The target was the putative ribosomal protein YlxQ from an unclassified Candidatus Izimaplasma.

Target sequence: MNKKILNLLGLAYRARKVVLGQEFVLKELARTPNTVVFLASDSGDNIKKKINDKTKIYDFTLITQFTAEEISKAMGKENRRLVLVNDKGFNKKFREYLNS

Starting antibody Fv, numbered sequentially along each chain: VH: QVQLQESGAELMKPGASVKLSCKTSGYDFEYGIMEWLKQRPGHGLEWVGEIIPVIGYTKYNEKFKGRATFTADTSSNMAYMQLSSLTTEDSAIYYCAREIETNYRIFDYWGQGTSVTVSS VL: DIVMTQSPSSLSVSAGEKVTLSCKSSQSLYLSFFGKNTLAWYQQKPGQAPKLLIYGASTRYSGVPDRFTGSGSGTDFTLTISSVQAEDLAVYYCQNNLGDPITFGAGTKLELK

In silico complex, binder last:
Amino acid sequence: MNKKILNLLGLAYRARKVVLGQEFVLKELARTPNTVVFLASDSGDNIKKKINDKTKIYDFTLITQFTAEEISKAMGKENRRLVLVNDKGFNKKFREYLNS
Amino acid sequence: QVQLQESGAELMKPGASVKLSCKTSGYDFEYGIMEWLKQRPGHGLEWVGEIIPVIGYTKYNEKFKGRATFTADTSSNMAYMQLSSLTTEDSAIYYCAREIETNYRIFDYWGQGTSVTVSS
Amino acid sequence: DIVMTQSPSSLSVSAGEKVTLSCKSSQSLYLSFFGKNTLAWYQQKPGQAPKLLIYGASTRYSGVPDRFTGSGSGTDFTLTISSVQAEDLAVYYCQNNLGDPITFGAGTKLELK
């Protein structure tokens, strides 16, 4: 299941359905409902708190079981700790995988 | 070896519907993106749209929206395009193509093309 | 829609000559998210499907001979064939992969004398 989630993230990245970077992710959370957000399990406390505080304001699915290395490798990138997926089709499938 | 094998030529009347198929092998069809293209002499290549089989996502060029329908069967590695309400302007060669794994909507493997002829 | 303009529409050259094909887009094809120009070139020989030559404006696809060189950025792109060979008889298309829909140029037909 974790392998399917990471594979789907890689496909979402290739399809231009992800938002990278803390500033851009936080802006997108305010604009787009029901997104899926990957926050690396090994992130610092400051970003964890910021994202957790946003769960009280906005309706999105937060995925926290993957390290920055796992998230980055899934997209063929480096040093990626925070990724938002803003496509309804991808996000429905992510939620299906998380609930199976 | 990646292969895309399209269905045979179609002779159609105006107003009919046609369903074209594309059988794939040699790559992960389910987690890929399949594209459909139209080519008419004098009009070059047009993007018809795409399907992402794993999520059932479809996107259509507005010129074909409401007339084109994409489906996929991941158990048989088959993609399908149905085009309804045919006119003589739909006479063309139709390609299925897969997306190169490194770049969105760049096509490295193409089917051989299916000729569709619409005449009264 | 992004308009892709190719020139010339056709040309005839002798084997061994250098040719340069032009492709211009109605808007910039640079996509900062990926740090790349969203431009590809295809070769279509008579009776065949198109074949990918160049993507990202300048990256050769696997197996494409060194004589094919893509260059340019923004709105102006070129495909250069440094020494044309008999098998290069084809129509050459440029394509943007930025727009929605993506679009192709009308093609340049290369004929050999």

All structures and binding effects described here were computed, and none was measured.

Step 1 made the replacements VH V54G/VL F33L. The valine had grazed target L8, L11, K93 and Y97, and the phenylalanine had rested against target Y13 and L20. Carrying both, the binder was predicted to bind far more weakly than the baseline (the best design so far, here the starting Fv). No reliable complex emerged. Both replacements removed hydrophobic bulk, but their effects could not be separated.

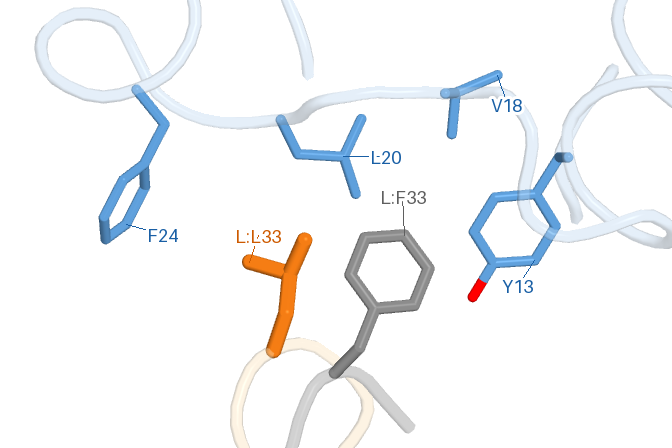
VL F33L near target Y13, V18, L20 and F24, with the old side chain gray, the new one orange and target residues blue. Each close-up shows one of several predicted models, with close polar atoms joined by dashes; only those that persist from model to model count as bonds in the text.

Step 2 tested VH Y31I/E99L. The tyrosine had lain against target N7 and hydrogen-bonded to Y97, while the glutamate had formed a salt bridge with target R14. With this pair, predicted affinity decreased. The binder shifted, and both new side chains only brushed the target. Neither could reproduce its predecessor's polar interaction, and a new salt bridge from VH E30 to target K93 apparently did not compensate.

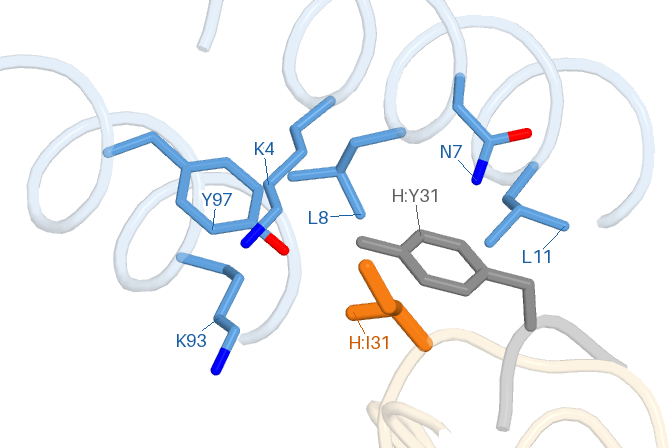
VH Y31I beside target N7, L8, L11 and Y97.

Step 3 combined VH G32P/VL T38R, at positions that had lightly touched target R14 and R16, respectively. Per the model, binding moved sharply downward, and the binder could not be placed with confidence. Proline may have distorted CDR-H1, or the added arginine may have repelled target R16.

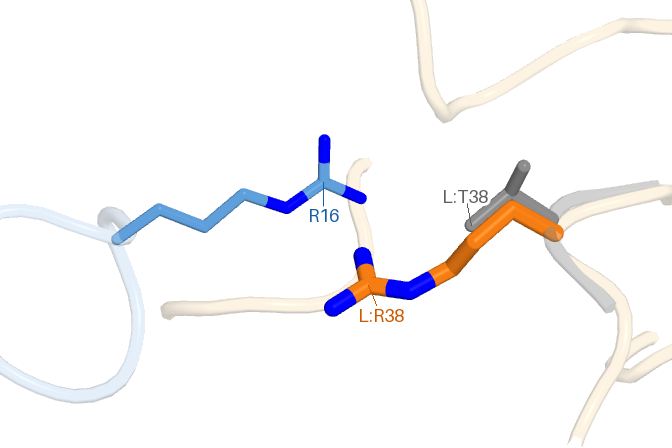
VL T38R near target R16, with the variant laid onto the earlier design's pose.

Step 4 introduced VL L31K in CDR-L1, where leucine had leaned on target R16. Engineered into the baseline, it roughly preserved predicted binding, but was not retained. The lysine made no lasting target contact, suggesting that the leucine had contributed little.

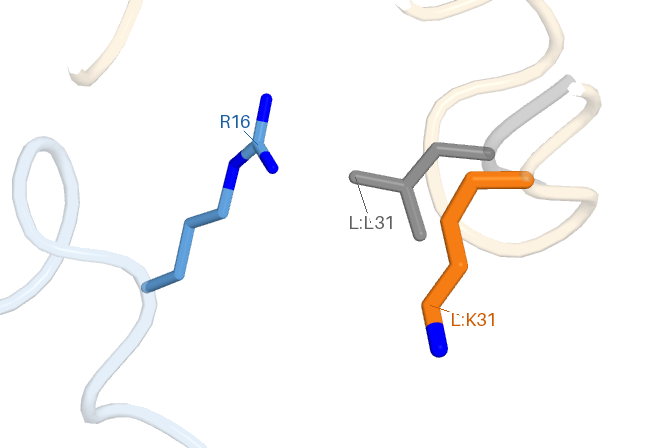
VL L31K beside target R16.

Step 5 paired VH I106V/VL F33M. The isoleucine had made no consistent target contact, whereas the phenylalanine had covered target Y13 and L20. Carrying these replacements, the binder showed improved predicted binding and became the baseline. The methionine settled against target V19, L20 and F24, while the valine stayed off the interface. VH Y31 gained packing with target L8 and L11 and a backbone hydrogen bond to R14, although the VH E99 salt bridge disappeared. Flexible methionine may have fitted the hydrophobic patch better, but an indirect contribution from the valine remained possible.

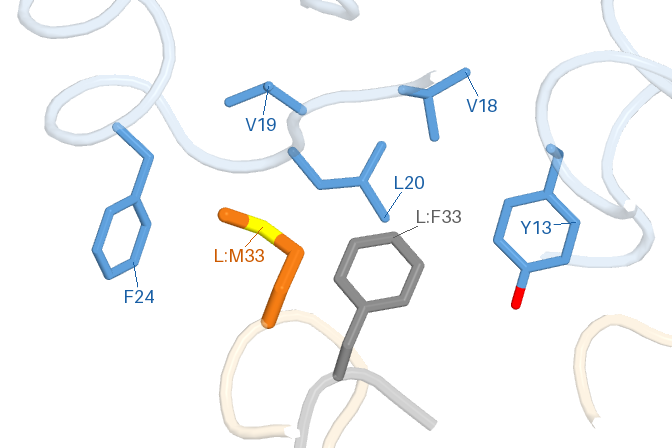
VL F33M among target Y13, V19, L20 and F24.

Step 6 made VH I33V, shortening a CDR-H1 side chain that had sat against target L11 and A15. Affinity was expected to decrease. Valine only skimmed target L11, and the backbone hydrogen bonds from VH N103 and Y104 to target R16 were lost. Isoleucine's extra carbon probably helped seat the binder on this helix.

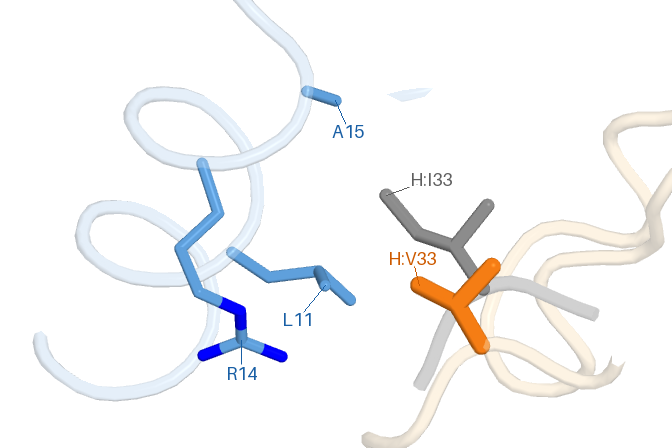
VH I33V beside target L11, R14 and A15.

Step 7 tested VH Y31V/VL N97G. The tyrosine had spanned target N7, L8 and L11 and hydrogen-bonded to Y97, and the asparagine side chain had hydrogen-bonded to target R16. Modelled binding moved downward from the baseline. Both positions kept their backbone hydrogen bonds, to target R14 and R16 respectively, but lost their side-chain interactions. Either loss could have explained the decline.

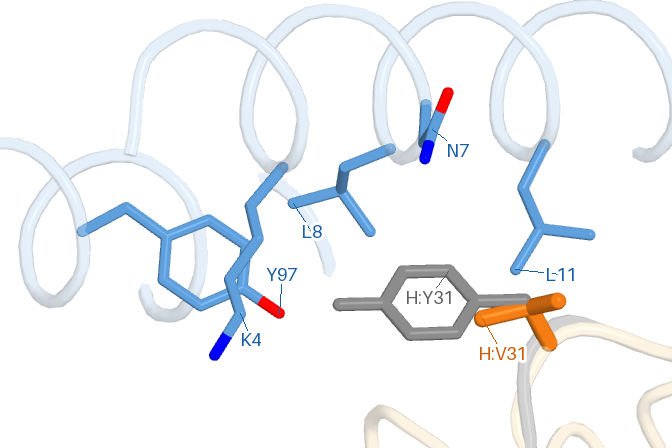
VH Y31V near target N7, L8, L11 and Y97.

Step 8 introduced VH I52W in CDR-H2, where isoleucine had contacted target L11 and F90. The replacement greatly loosened predicted binding and left no dependable binding arrangement. Although hydrophobic, tryptophan was probably too large for the space beside these residues.

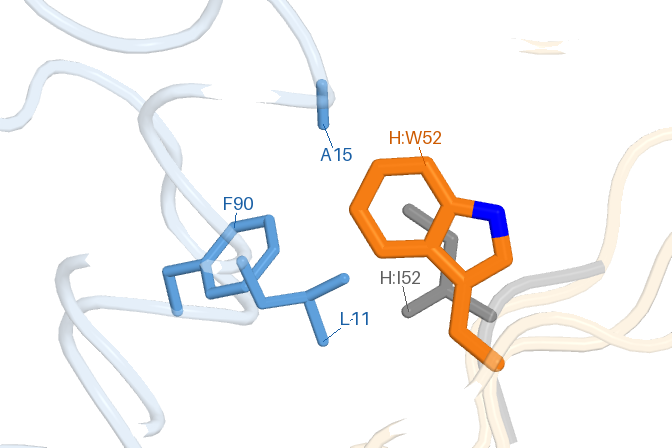
VH I52W beside target L11, A15 and F90.

Step 9 combined VL L31A/F34L. The leucine had touched target R16, and the phenylalanine had nestled among target Y13, R16, V18 and L20. Carrying the pair, the binder was severely impaired in predicted binding. The alanine lost contact, the new leucine merely grazed target Y13, and neighboring VL M33 left target V19 and L20. Since VL position 31 had tolerated losing its contact in step 4, removal of the aromatic ring was the likelier cause.

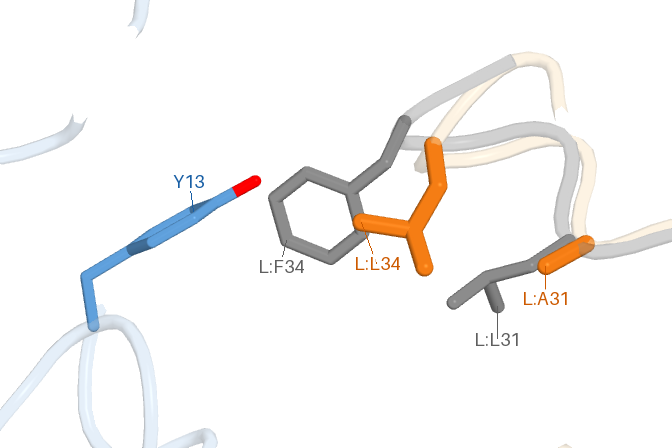
VL F34L and L31A with target Y13, the old binder laid onto the new pose.

Step 10 made VH E101F/R105G in CDR-H3. The glutamate had been at the edge of target R14, and the arginine had lain along target R16. With both replaced, computed affinity fell. The phenylalanine pressed against target R14, but the glycine made no stable contact, and VH N103 lost its backbone hydrogen bond to target R16. The new packing may have been outweighed by a missing side chain and a more flexible loop.

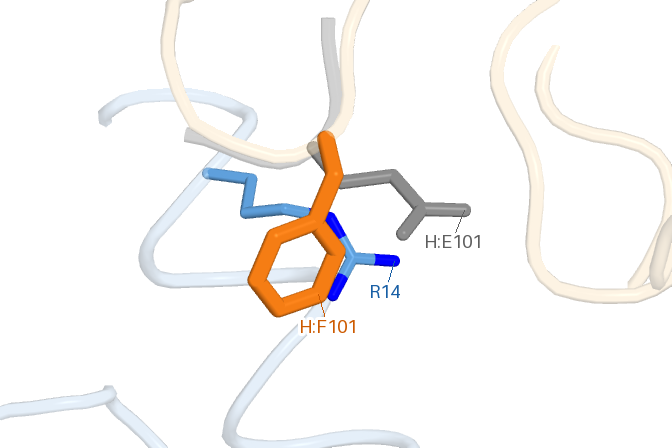
VH E101F beside target R14.

Step 11 tested VH T102H, at a position only marginally in contact with target R14. Per the model, binding moved downward. Histidine remained just as peripheral. VH Y104 gained packing with target A15 and R16, but VH Y31 and I52 lost target L11, and VH I33 lost target A15. The larger ring may have nudged the binder off the helix, although its own contacts did not explain the result.

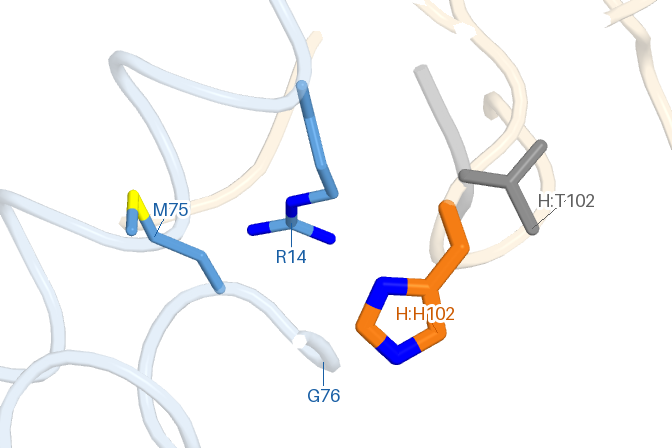
VH T102H near target R14, M75 and G76.

Step 12 introduced VH N103L. The asparagine had lain against target Y13 and R14 and made a backbone hydrogen bond to R16. Engineered into the baseline, leucine loosened predicted binding. It kept the backbone bond and the contact with target Y13 but lost R14, while VL M33 slipped from target V19 and L20. A branched, nonpolar side chain seemed poorly suited to this partly polar site.

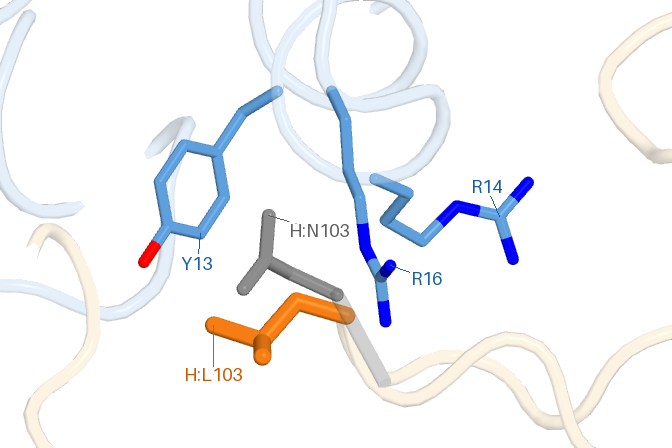
VH N103L among target Y13, R14 and R16.

Step 13 made VH G32N, where glycine had only brushed target L11. Carrying it, the binder was predicted to bind better and became the baseline. The asparagine hydrogen-bonded to target R14, supplying a polar partner that probably outweighed the loss of packing between VH Y31 and target L11.

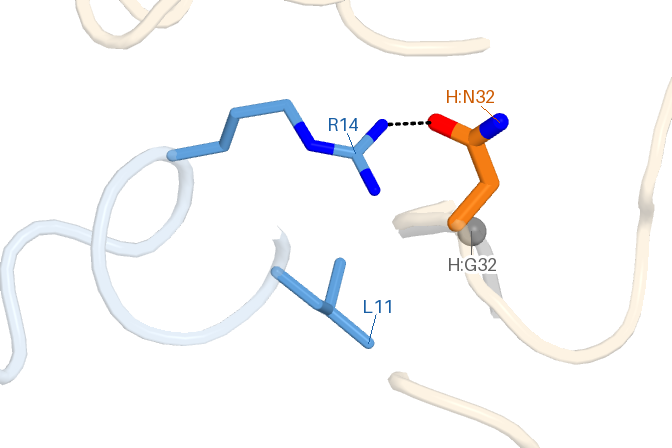
VH G32N beside target L11 and R14.

Step 14 tested VH R105D, replacing the arginine that ran alongside target R16. Predicted affinity decreased steeply, and no credible complex was obtained. An opposite charge might have been expected to attract target R16, but aspartate perhaps lacked the length to pack there or disturbed CDR-H3.

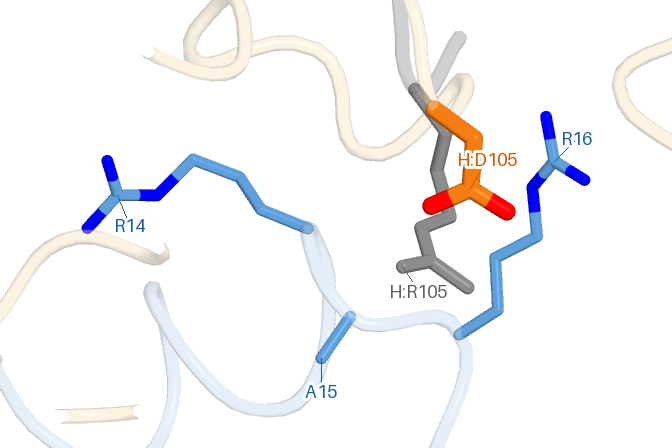
VH R105D near target R14, A15 and R16, with the variant laid onto the earlier design's pose.

Step 15 introduced VH Y31S. The tyrosine had covered target N7 and L8, hydrogen-bonded to Y97 and made a backbone hydrogen bond to R14. Modelled binding moved far below the baseline. Serine scarcely reached target L11 and R14, and VH N32 lost its hydrogen bond to target R14. Tested alone, this replacement suggested that a hydroxyl was insufficient without the ring's reach and surface, consistent with steps 2 and 7.

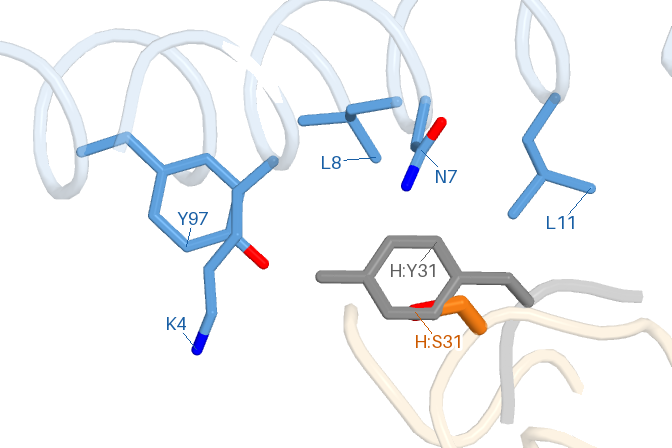
VH Y31S near target N7, L8, L11 and Y97.

Step 16 made VH R105K, again changing the arginine that flanked target R16. The replacement approximately preserved predicted binding and was not carried forward. Lysine kept that contact, although VH Y104 lost its backbone hydrogen bond to target R16. A long, flexible, basic side chain apparently sufficed, despite the like charge nearby.

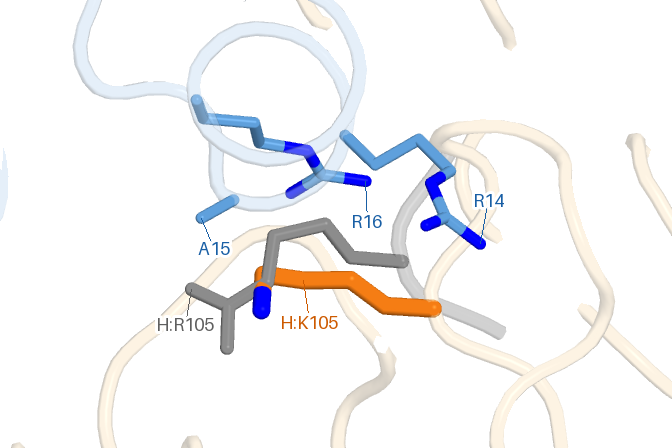
VH R105K beside target R14, A15 and R16.

Step 17 paired VH R105Y/VL L98I. The arginine had rested on target R16, which the leucine had only skirted. Carrying both, the binder was impaired in predicted binding. The isoleucine remained peripheral, and the tyrosine touched target R14, A15 and R16 only lightly. A rigid ring probably followed this surface less well than arginine or lysine, though the VL replacement could also have contributed.

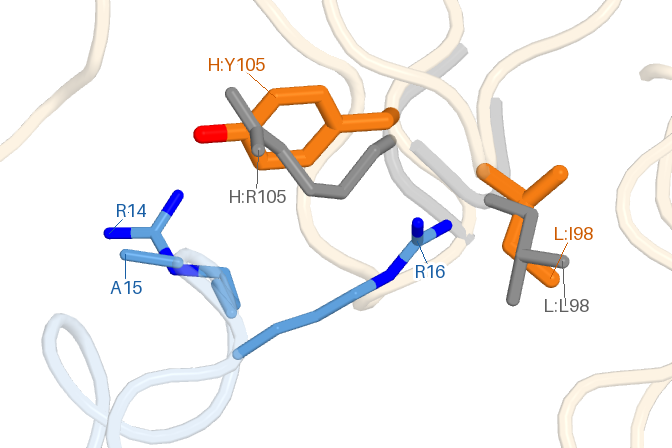
VH R105Y and VL L98I near target R14, A15 and R16.

Step 18 combined VH N103S/VL K36Q. The asparagine had contacted target Y13 and R14, with a hydrogen bond to Y13 and a backbone hydrogen bond to R16. The lysine had just reached target Y13. With this pair, predicted affinity increased, and both replacements were kept. Serine retained the backbone bond and packing against target Y13, and glutamine formed a hydrogen bond to target R16. VH R105 gained contact with target A15, while VH N32 lost its bond to target R14. Exchanging a positive charge for a neutral amide near target R16 plausibly helped, but neither replacement was tested alone.

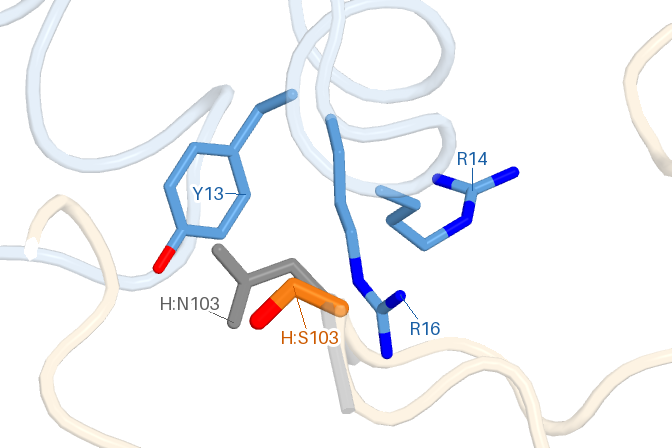
VH N103S among target Y13, R14 and R16.

The best design thus carried VH G32N/N103S/I106V and VL F33M/K36Q. It was predicted to bind far better than the starting Fv, with a confidently modelled interface.

Final sequence: VH: QVQLQESGAELMKPGASVKLSCKTSGYDFEYNIMEWLKQRPGHGLEWVGEIIPVIGYTKYNEKFKGRATFTADTSSNMAYMQLSSLTTEDSAIYYCAREIETSYRVFDYWGQGTSVTVSS VL: DIVMTQSPSSLSVSAGEKVTLSCKSSQSLYLSMFGQNTLAWYQQKPGQAPKLLIYGASTRYSGVPDRFTGSGSGTDFTLTISSVQAEDLAVYYCQNNLGDPITFGAGTKLELK

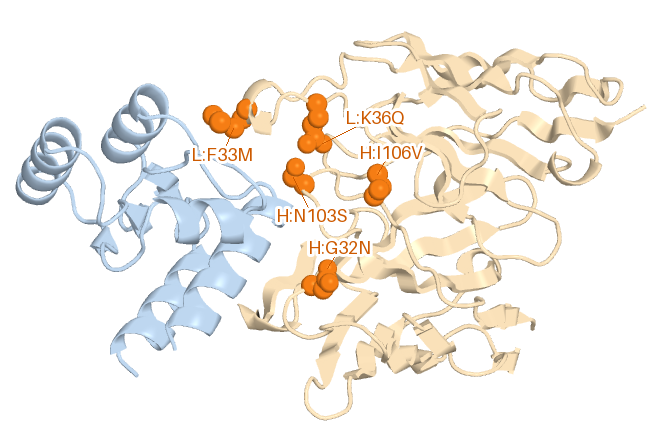
The final complex, with the target pale blue, the binder pale orange and side chains that differ from the start as orange spheres.

Overall, the predictions favored a binder with hydrophobic contacts on either side of a hydrogen-bonded center. On one side, they favored tyrosine at VH 31, reaching target N7, L8 and Y97, and isoleucines at VH 33, 52 and 55, covering target A15, G89, F90 and K93. On the other, they favored methionine at VL 33 against target L20 and F24, and phenylalanine at VL 34 against target Y13, R16 and V18.

At the center, target R16 took backbone hydrogen bonds from VH S103, VH Y104 and VL N97, and another hydrogen bond from VL Q36. The predictions favored small or moderate-sized polar residues at VH 32 and 103, and arginine or lysine at VH 105. They disfavored shrinking VH Y31 or I33, and probably VL F34, as well as placing tryptophan at VH 52, histidine at VH 102, leucine at VH 103 or aspartate at VH 105. On this basic surface, fit and hydrogen bonding appeared to be better guides than opposite charge alone.